# Editing a nanobody against inosine/xanthosine triphosphatase

The target is inosine/xanthosine triphosphatase from Bacteria candidate phyla: MKFFVASKNPVKINAVISAIKKEFPNSSVEGFEVDSAVSAQPMSDEETRQGALNRAKNLRVLLIKQEVIEPKEEVLCIGLEGGVFHPDFAKSKNELWSTVWAVAIDHNNQSYFSNGARFPSPQFLSDMILAGEEMGPALGRHLQDPDLRKKSGMIGFITNHFTNRTDEYESVVKIAIGLWYGRDCVLTK

The starting nanobody, numbered sequentially along its chain: QVQLQESGGGLVQAGGSLRLSCAASGSTRNILFTGWYRQAPGKEREFVAGIAYLGDTKYADSVKGRFTISRDNDTVYLQMNSLKPEDTAVYYCAASTNADADSRGSIDYWGQGTQVTVSS

Predicted starting complex, target first:
């Protein structure tokens, strides 16, 4: 089984590797840079979901155009997108929450979506993002730690390393791939 | 580093036909969508037709049934039949790294445009 990731970001690639390790120990995982066709800092849940979908779709087309895969070859193309949104239950219009979306697209062009746990961003970081900064660089500058995106991310910082960005992405993408894996379980009679 | 070169524009009588060509050159490996937009004097640029690398096509309602988009390698064609005076515009080739680019928000590269004039 071959898995392709719509990013060259090691955190996203490693998240997919970890998510499939048990069920697909001999599979390959390869990342390619593609267009999300949304803002570099998605500012809504819908924009974040659309970015993940666009990445997976553009990846599949790119792989076919570059002859990395045949059009009907059984592979999975994986899109992962992080962003922020303003939830309806927020007490302030300046309160932003983190959201992550995963999409798996199979050889029949069928999409399988997953959304991760949602949690509030610290107010100082929300203020920087509302001023036009991207999440990762803003946090990296605030902490003077440029490696944060590759290892811990915002979630690693705010949880005092109880968890990290790779674990966050892994949980989301595992469900998206899992929905594909179990697709025949929901067939009706 | 993508260059788009349009050709095939000109003057034609109403009811006539034209075929526009767009040749892409340079770093085209990441181009997943090519399309045509047009701009009449005093109006905003509008989508006409587009084709994704995998062959999916889209058309504006105003040209559907009269215009046909097609692709041969790095060249995209727009066959324009039953032309009307309201089709008079500068036609721009457009390319995107997004396969679903059917809006102006996703276009990465533009050609210089070719004039199409339809006389009554």
């Amino acid at each position: 089984m071959k898995f392709f990731v719509a990013s060259k970001n090691p955190v996203k690639i490693n998240a997919v590797i970890s998510a499939i390790k048990k069920e697909f120990p001999n599979s390959s995982v390869e990342g390619f840079e593609v267009d999300s066709a949304v803002s570099a800092q998605p500012m809504s849940d819908e924009e974040t979901r659309q970015g993940a979908l666009n990445r997976a779709k553009n990846l599949r087309v790119l792989l076919i155009k570059q002859e990395v895969i045949e059009p009907k070859e059984e592979v999975l193309c994986i899109g992962l997108e992080g962003g922020v949104f303003h939830p309806d239950f927020a007490k302030s219009k300046n309160e932003l929450w983190s959201t992550v979306w995963a999409v798996a697209i199979d050889h029949n062009n069928q999409s399988y979506f997953s959304n991760g746990a949602r949690f509030p961003s610290p107010q100082f970081l929300s203020d920087m993002i509302l001023a036009g900064e991207e999440m990762g660089p803003a946090l990296g500058r605030h902490l003077q730690d440029p490696d944060l995106r590759k290892k811990s991310g915002m979630i690693g910082f705010i949880t005092n390393h109880f968890t990290n960005r790779t674990d966050e992405y892994e949980s989301v993408v595992k469900i998206a791939i899992g929905l594909w894996y179990g697709r025949d379980c929901v067939l009706t009679k | 580093q993508v260059q788009l070169q349009e050709s095939g524009g000109g003057l034609v009588q109403a009811g006539g036909s034209l075929r526009l060509s767009c040749a892409a050159s340079g770093s085209t490996r990441n181009i997943l969508f090519t399309g045509w937009y047009r701009q009449a004097p005093g109006k905003e640029r509008e989508f006409v037709a587009g084709i994704a690398y995998l062959g999916d096509t889209k058309y504006a309602d105003s040209v559907k049934g009269r215009f046909t988009i097609s692709r041969d390698n790095d060249t995209v064609y727009l066959q324009m039949n039953s032309l009307k005076p309201e089709d008079t515009a500068v036609y721009y080739c457009a390319a995107s790294t997004n396969a679903d680019a059917d809006s102006r928000g996703s276009i990465d590269y533009w050609g210089q445009g070719t004039q199409v004039t339809v006389s009554s």

All structures here are modeled, and every verdict on binding is a prediction drawn from them, not a measurement.

## Asparagine 98 to lysine

With lysine at position 98 of the binder's CDR3, the mutant ranks far worse than the starting design. Asn98 rests against target Ala37 and hydrogen-bonds to target Asn58, whereas the mutant has no reliable docked position. A long, charged side chain probably cannot replace the short amide here. The starting sequence remains the working design.

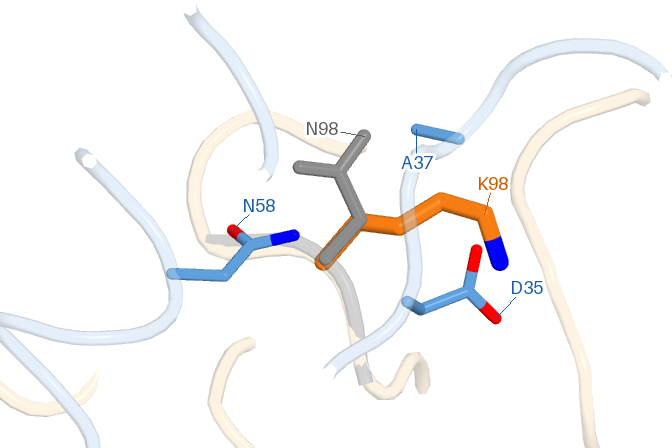
Asparagine 98 to lysine near target Asp35, Ala37 and Asn58, with the old side chain gray, the new one orange and target residues blue. Dashes in these pictures mark polar contacts in a single prediction; the discussion ignores those that don't recur across predictions.

## Isoleucine 31 to valine and leucine 32 to phenylalanine

These CDR1 edits sharply decrease predicted affinity and are dropped. Binder Ile31 makes a backbone hydrogen bond to target Lys65, while binder Leu32 lies against the target's helical Asn58, Val61 and Leu62. The mutant's placement is uncertain. An aromatic ring may crowd the helix, but either edit could be responsible.

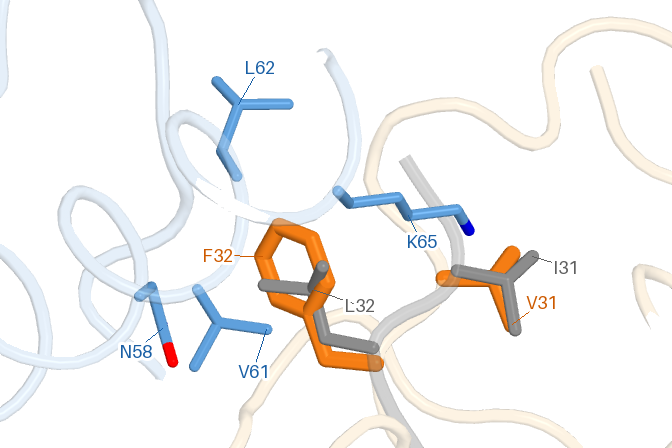
Isoleucine 31 to valine and leucine 32 to phenylalanine, with target Asn58, Val61, Leu62 and Lys65.

## Threonine 28 to aspartate and asparagine 98 to leucine

The mutant carrying Asp28 and Leu98 is predicted to bind far worse and is discarded. It yields no dependable model of the complex. Binder Thr28 bonds to target Lys65 through its backbone, which aspartate could in principle preserve. Leucine, however, cannot make binder Asn98's side-chain hydrogen bonds, making it the likelier culprit.

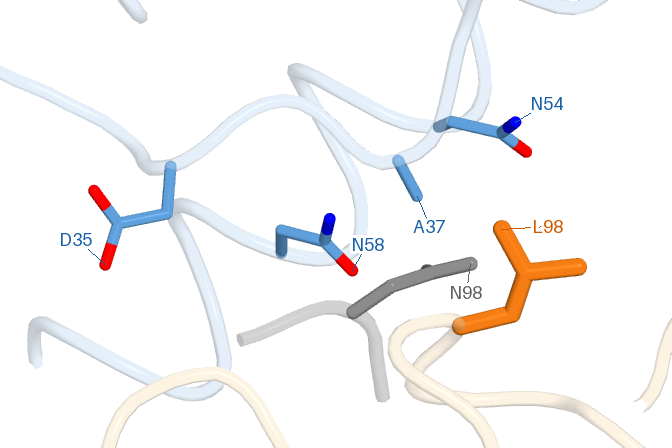
Asparagine 98 to leucine, with target Asp35, Ala37, Asn54 and Asn58.

## Alanine 52 to serine and asparagine 98 to threonine

Combining Ser52 in CDR2 with Thr98 ranks worse, so neither is kept. Binder Ala52 has no stable target contact to lose, and the mutant's docking is too uncertain to interpret. Threonine is polar but shorter than asparagine, and may not reach target Asn58.

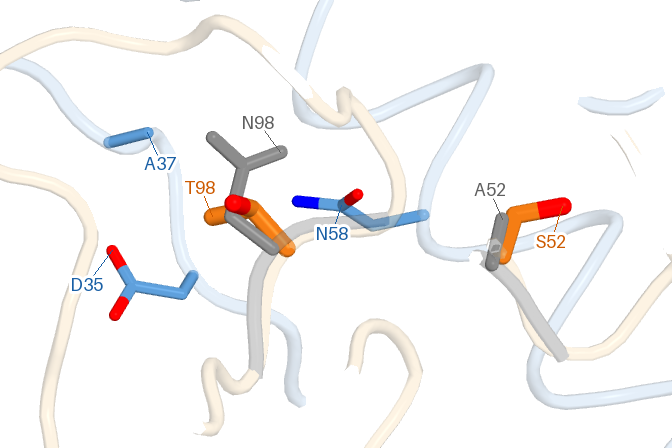
Alanine 52 to serine and asparagine 98 to threonine, with target Asp35, Ala37 and Asn58.

## Isoleucine 31 to tyrosine and asparagine 98 to serine

With Tyr31 and Ser98, predicted affinity decreases greatly, and the working design stands. Both edited positions originally hydrogen-bond to the target, at Lys65 and Asn58 respectively, and no trustworthy arrangement emerges for the mutant. Tyrosine's bulk may contribute, but the repeated losses suggest that position 98 needs asparagine's particular reach and amide group.

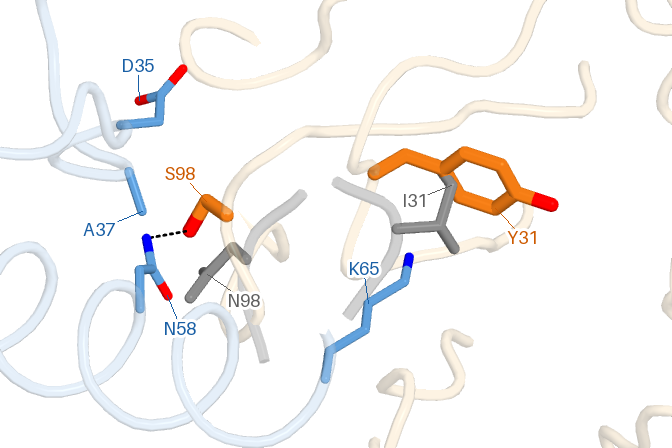
Isoleucine 31 to tyrosine and asparagine 98 to serine, with target Asp35, Ala37, Asn58 and Lys65.

## Leucine 54 to valine and aspartate 108 to lysine

Placing Val54 in CDR2 and Lys108 in CDR3 gives a mutant that ranks better and becomes the working design. Binder Val54 covers target Val61 and Ile64, as leucine did. Binder Asp108 sat close to the similarly negative target Asp35, which the new lysine only grazes in this model. Relief of that repulsion is a plausible explanation, although the edits are not tested separately.

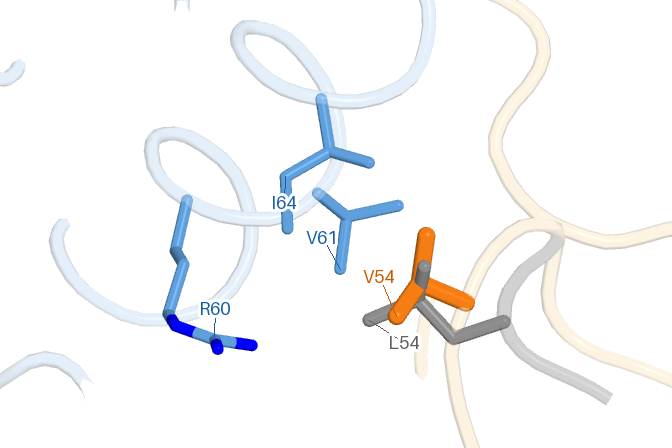
Leucine 54 to valine, with target Arg60, Val61 and Ile64.

## Alanine 52 to serine

Made alone, the Ser52 edit increases predicted affinity and is carried forward. Neither alanine nor serine holds a lasting contact with the target, so the contacts do not explain the gain. The result points to Thr98 as the liability in the earlier pairing, though the background sequence now differs.

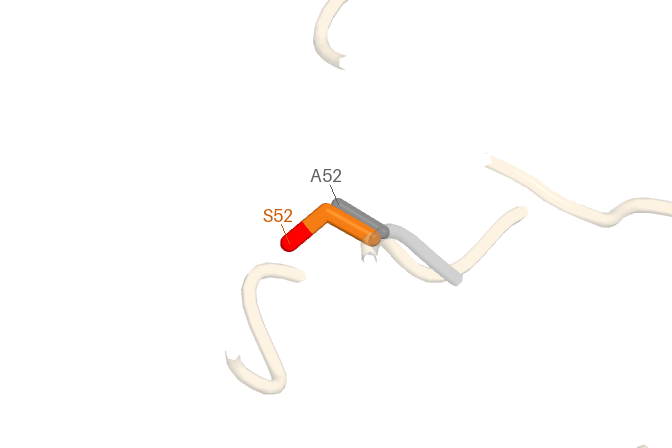
Alanine 52 to serine, with no target residue close enough to be drawn.

## Isoleucine 31 to proline and leucine 32 to tryptophan

The mutant with Pro31 and Trp32 ranks far worse and is set aside. It finds no convincing fit to the target. Proline restricts the backbone and could disturb binder position 31's hydrogen bond to target Lys65. Tryptophan may also be too large for the place binder Leu32 fills against the helix.

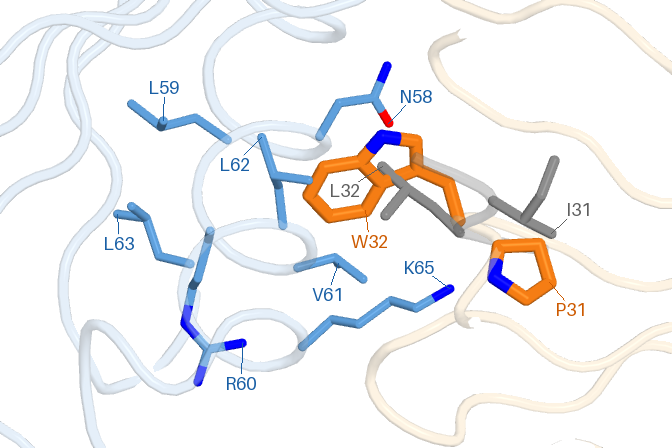
Isoleucine 31 to proline and leucine 32 to tryptophan, laid onto the earlier design's pose, with target residues including Asn58, Val61, Leu62 and Lys65.

## Alanine 99 to valine and serine 106 to leucine

With Val99 and Leu106 in CDR3, the nanobody is predicted to bind better, and both join the working design. Binder Val99 keeps alanine's backbone hydrogen bond to target Asn58 and its contact with target Val61, and now also leans on target Lys57. Binder Leu106 reaches target Ala37, where serine had no consistent contact. Either edit, or both, may help by adding nonpolar packing while preserving existing bonds.

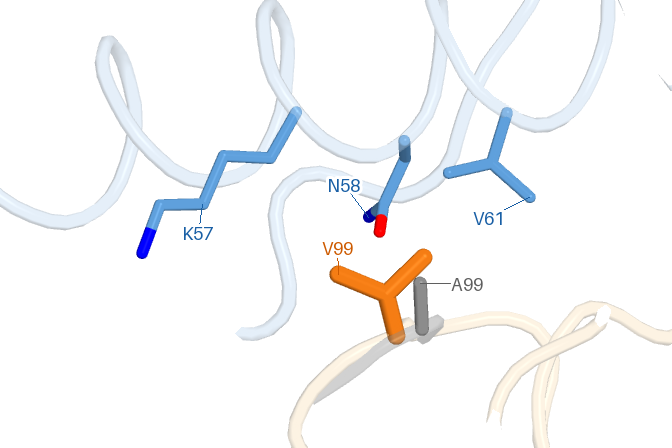
Alanine 99 to valine, with target Lys57, Asn58 and Val61.

## Arginine 29 to isoleucine

Putting Ile29 in CDR1 leaves predicted affinity essentially unchanged, so arginine stays. In the working design, binder Arg29 both touches and hydrogen-bonds to target Gln66, while isoleucine retains only the packing. That bond seems to contribute little, perhaps because water can satisfy the same groups.

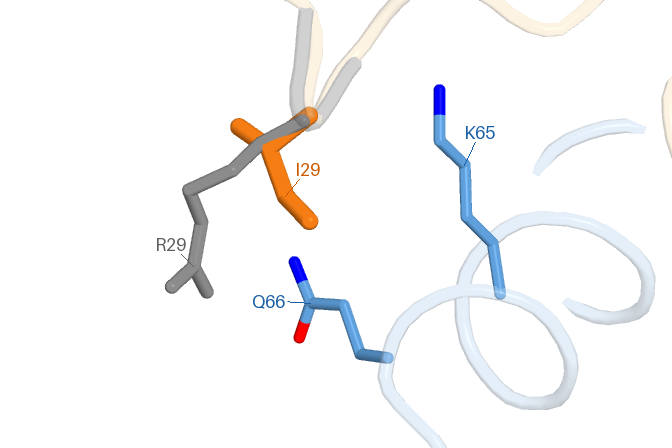
Arginine 29 to isoleucine, with target Lys65 and Gln66.

## Asparagine 30 to phenylalanine and valine 54 to leucine

Introducing Phe30 and restoring Leu54 ranks worse, and the pair is dropped. Binder Asn30 merely brushes target Leu62 and Gln66, whereas phenylalanine settles against Leu62. Binder Leu54 meets the same target residues as valine. Elsewhere, binder Tyr53 and Val99 gain packing on target Val61 and Asn58 respectively, but binder Asp100 loses its salt bridge to target Lys57. That loss may outweigh the extra packing.

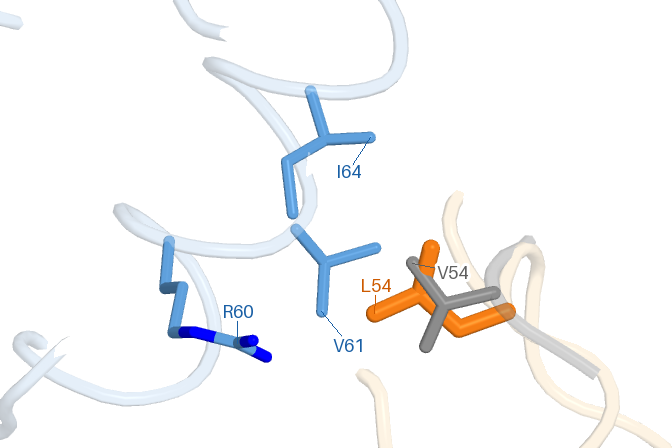
Valine 54 to leucine, with target Arg60, Val61 and Ile64.

## Leucine 32 to valine and threonine 97 to glycine

Predicted affinity decreases steeply with Val32 and Gly97, and neither is retained. The shorter binder Val32 still touches target Val61 and Leu62 but no longer Asn58. In CDR3, glycine gives up binder Thr97's hydrogen bond to target Asp35 and may loosen the loop. New hydrogen bonds from binder Arg29's backbone and Asn30 to target Gln66 apparently do not compensate.

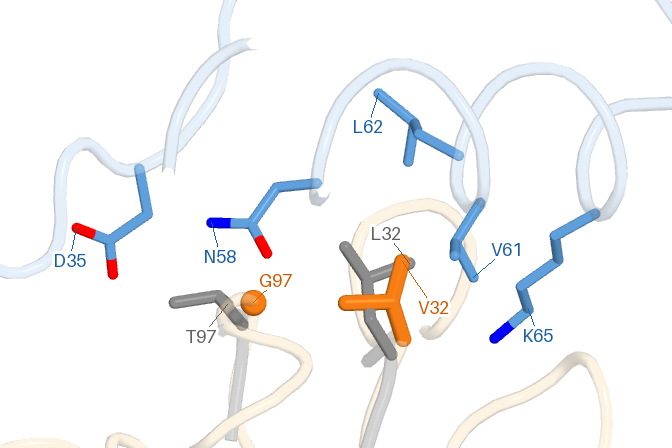
Leucine 32 to valine and threonine 97 to glycine, with target Asp35, Asn58, Val61, Leu62 and Lys65.

## Asparagine 30 to serine and lysine 108 to glutamate

The Ser30 and Glu108 mutant is predicted to bind worse and is not adopted. Binder position 30 remains marginal to the interface. Binder Lys108, however, forms a salt bridge with target Asp35 in the current working design, and glutamate puts like charges together again. Binder Asn98 also loses its hydrogen bond to target Asn58. Charge reversal is the likelier cause, consistent with the earlier gain when Asp108 was replaced.

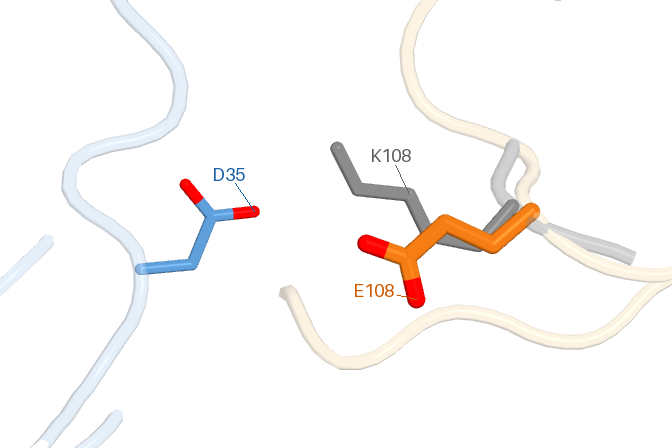
Lysine 108 to glutamate, with target Asp35.

## Aspartate 100 to phenylalanine

With Phe100 in CDR3, the mutant ranks worse, so aspartate remains. Binder Asp100's salt bridge to target Lys57 disappears, and the ring finds no regular partner on the target. Binder Asn30 gains a hydrogen bond to target Gln66, but the overall decline from this lone edit suggests that the charge pair matters more.

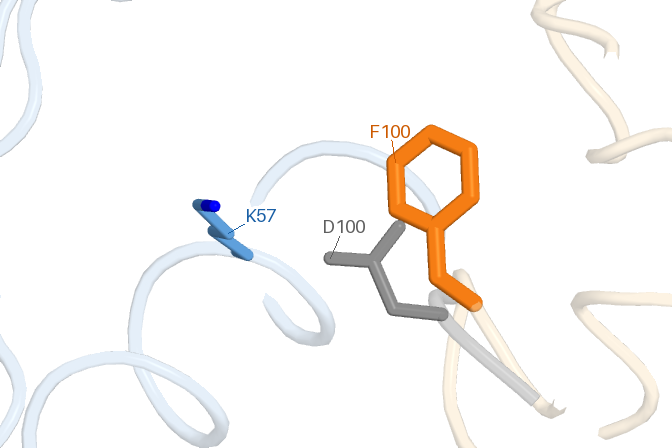
Aspartate 100 to phenylalanine, with target Lys57.

## Asparagine 30 to serine and tyrosine 53 to glycine

Pairing Ser30 with Gly53 decreases predicted affinity, and the working design holds. In CDR2, binder Tyr53 lies against target Lys65, whose long hydrocarbon stem suits an aromatic ring. Glycine only skims target Val61 and Lys65. Lost packing probably explains the decline, though binder Ser30, with its faint contact to target Leu62, may contribute.

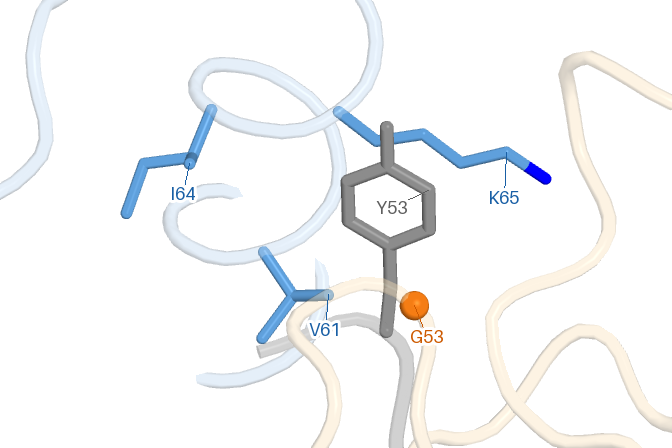
Tyrosine 53 to glycine, with target Val61, Ile64 and Lys65.

## Valine 54 to leucine and asparagine 98 to leucine

With leucine at both 54 and 98, the mutant ranks far worse and is discarded. Binder Leu54 keeps valine's contacts. Binder Leu98 presses against target Asp35 and Ala37 but loses the hydrogen bond to target Asn58, trading a polar pairing for a greasy group beside a charge. That trade probably dominates, despite new contacts from binder Asn30 to target Gln66 and binder Tyr53 to target Val61.

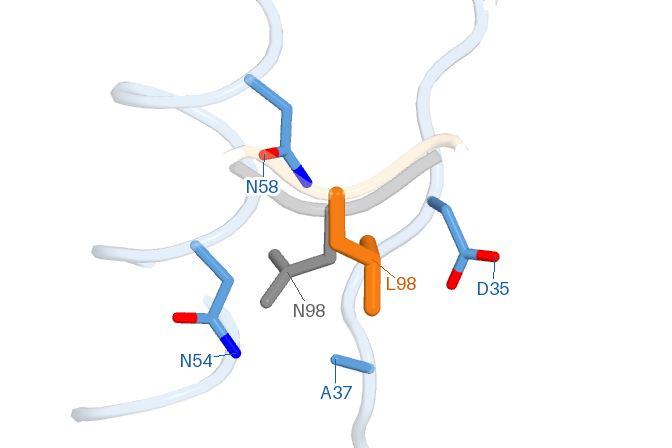
Asparagine 98 to leucine, with target Asp35, Ala37, Asn54 and Asn58.

## The final design and what the target wants

The best design carries alanine 52 to serine, leucine 54 to valine, alanine 99 to valine, serine 106 to leucine and aspartate 108 to lysine. It ranks far better than the start, with a confidently modeled interface.

Final nanobody: QVQLQESGGGLVQAGGSLRLSCAASGSTRNILFTGWYRQAPGKEREFVAGISYVGDTKYADSVKGRFTISRDNDTVYLQMNSLKPEDTAVYYCAASTNVDADSRGLIKYWGQGTQVTVSS

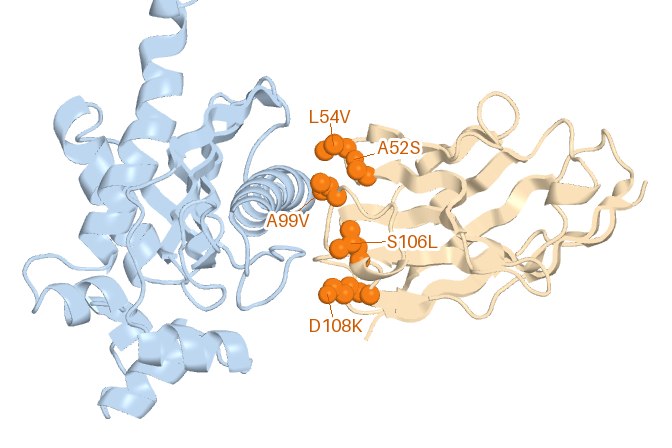
The final complex, with the target pale blue, the binder pale orange and side chains that differ from the start as orange spheres.

The predictions favor moderately sized nonpolar side chains along the target helix: binder Leu32, Val54 and Val99 around target Val61, with Leu106 on the nearby loop's Ala37. Binder Tyr53 supplies a ring against target Lys65, which also bonds to the backbone of binder Thr28 and Ile31. Serine is favored at binder position 52 for reasons the contacts do not reveal, while position 29 tolerates isoleucine.

Polar target residues call for matched partners: binder Asn98 for target Asn58, negative binder Asp100 for target Lys57, and binder Thr97 and positive Lys108 for target Asp35. The predictions argue against replacing Asn98, placing an acid at 108, or trading polar bonds for bulk. Resizing Leu32 and reducing Tyr53 or Thr97 to glycine also look unfavorable, although that evidence comes only from paired edits.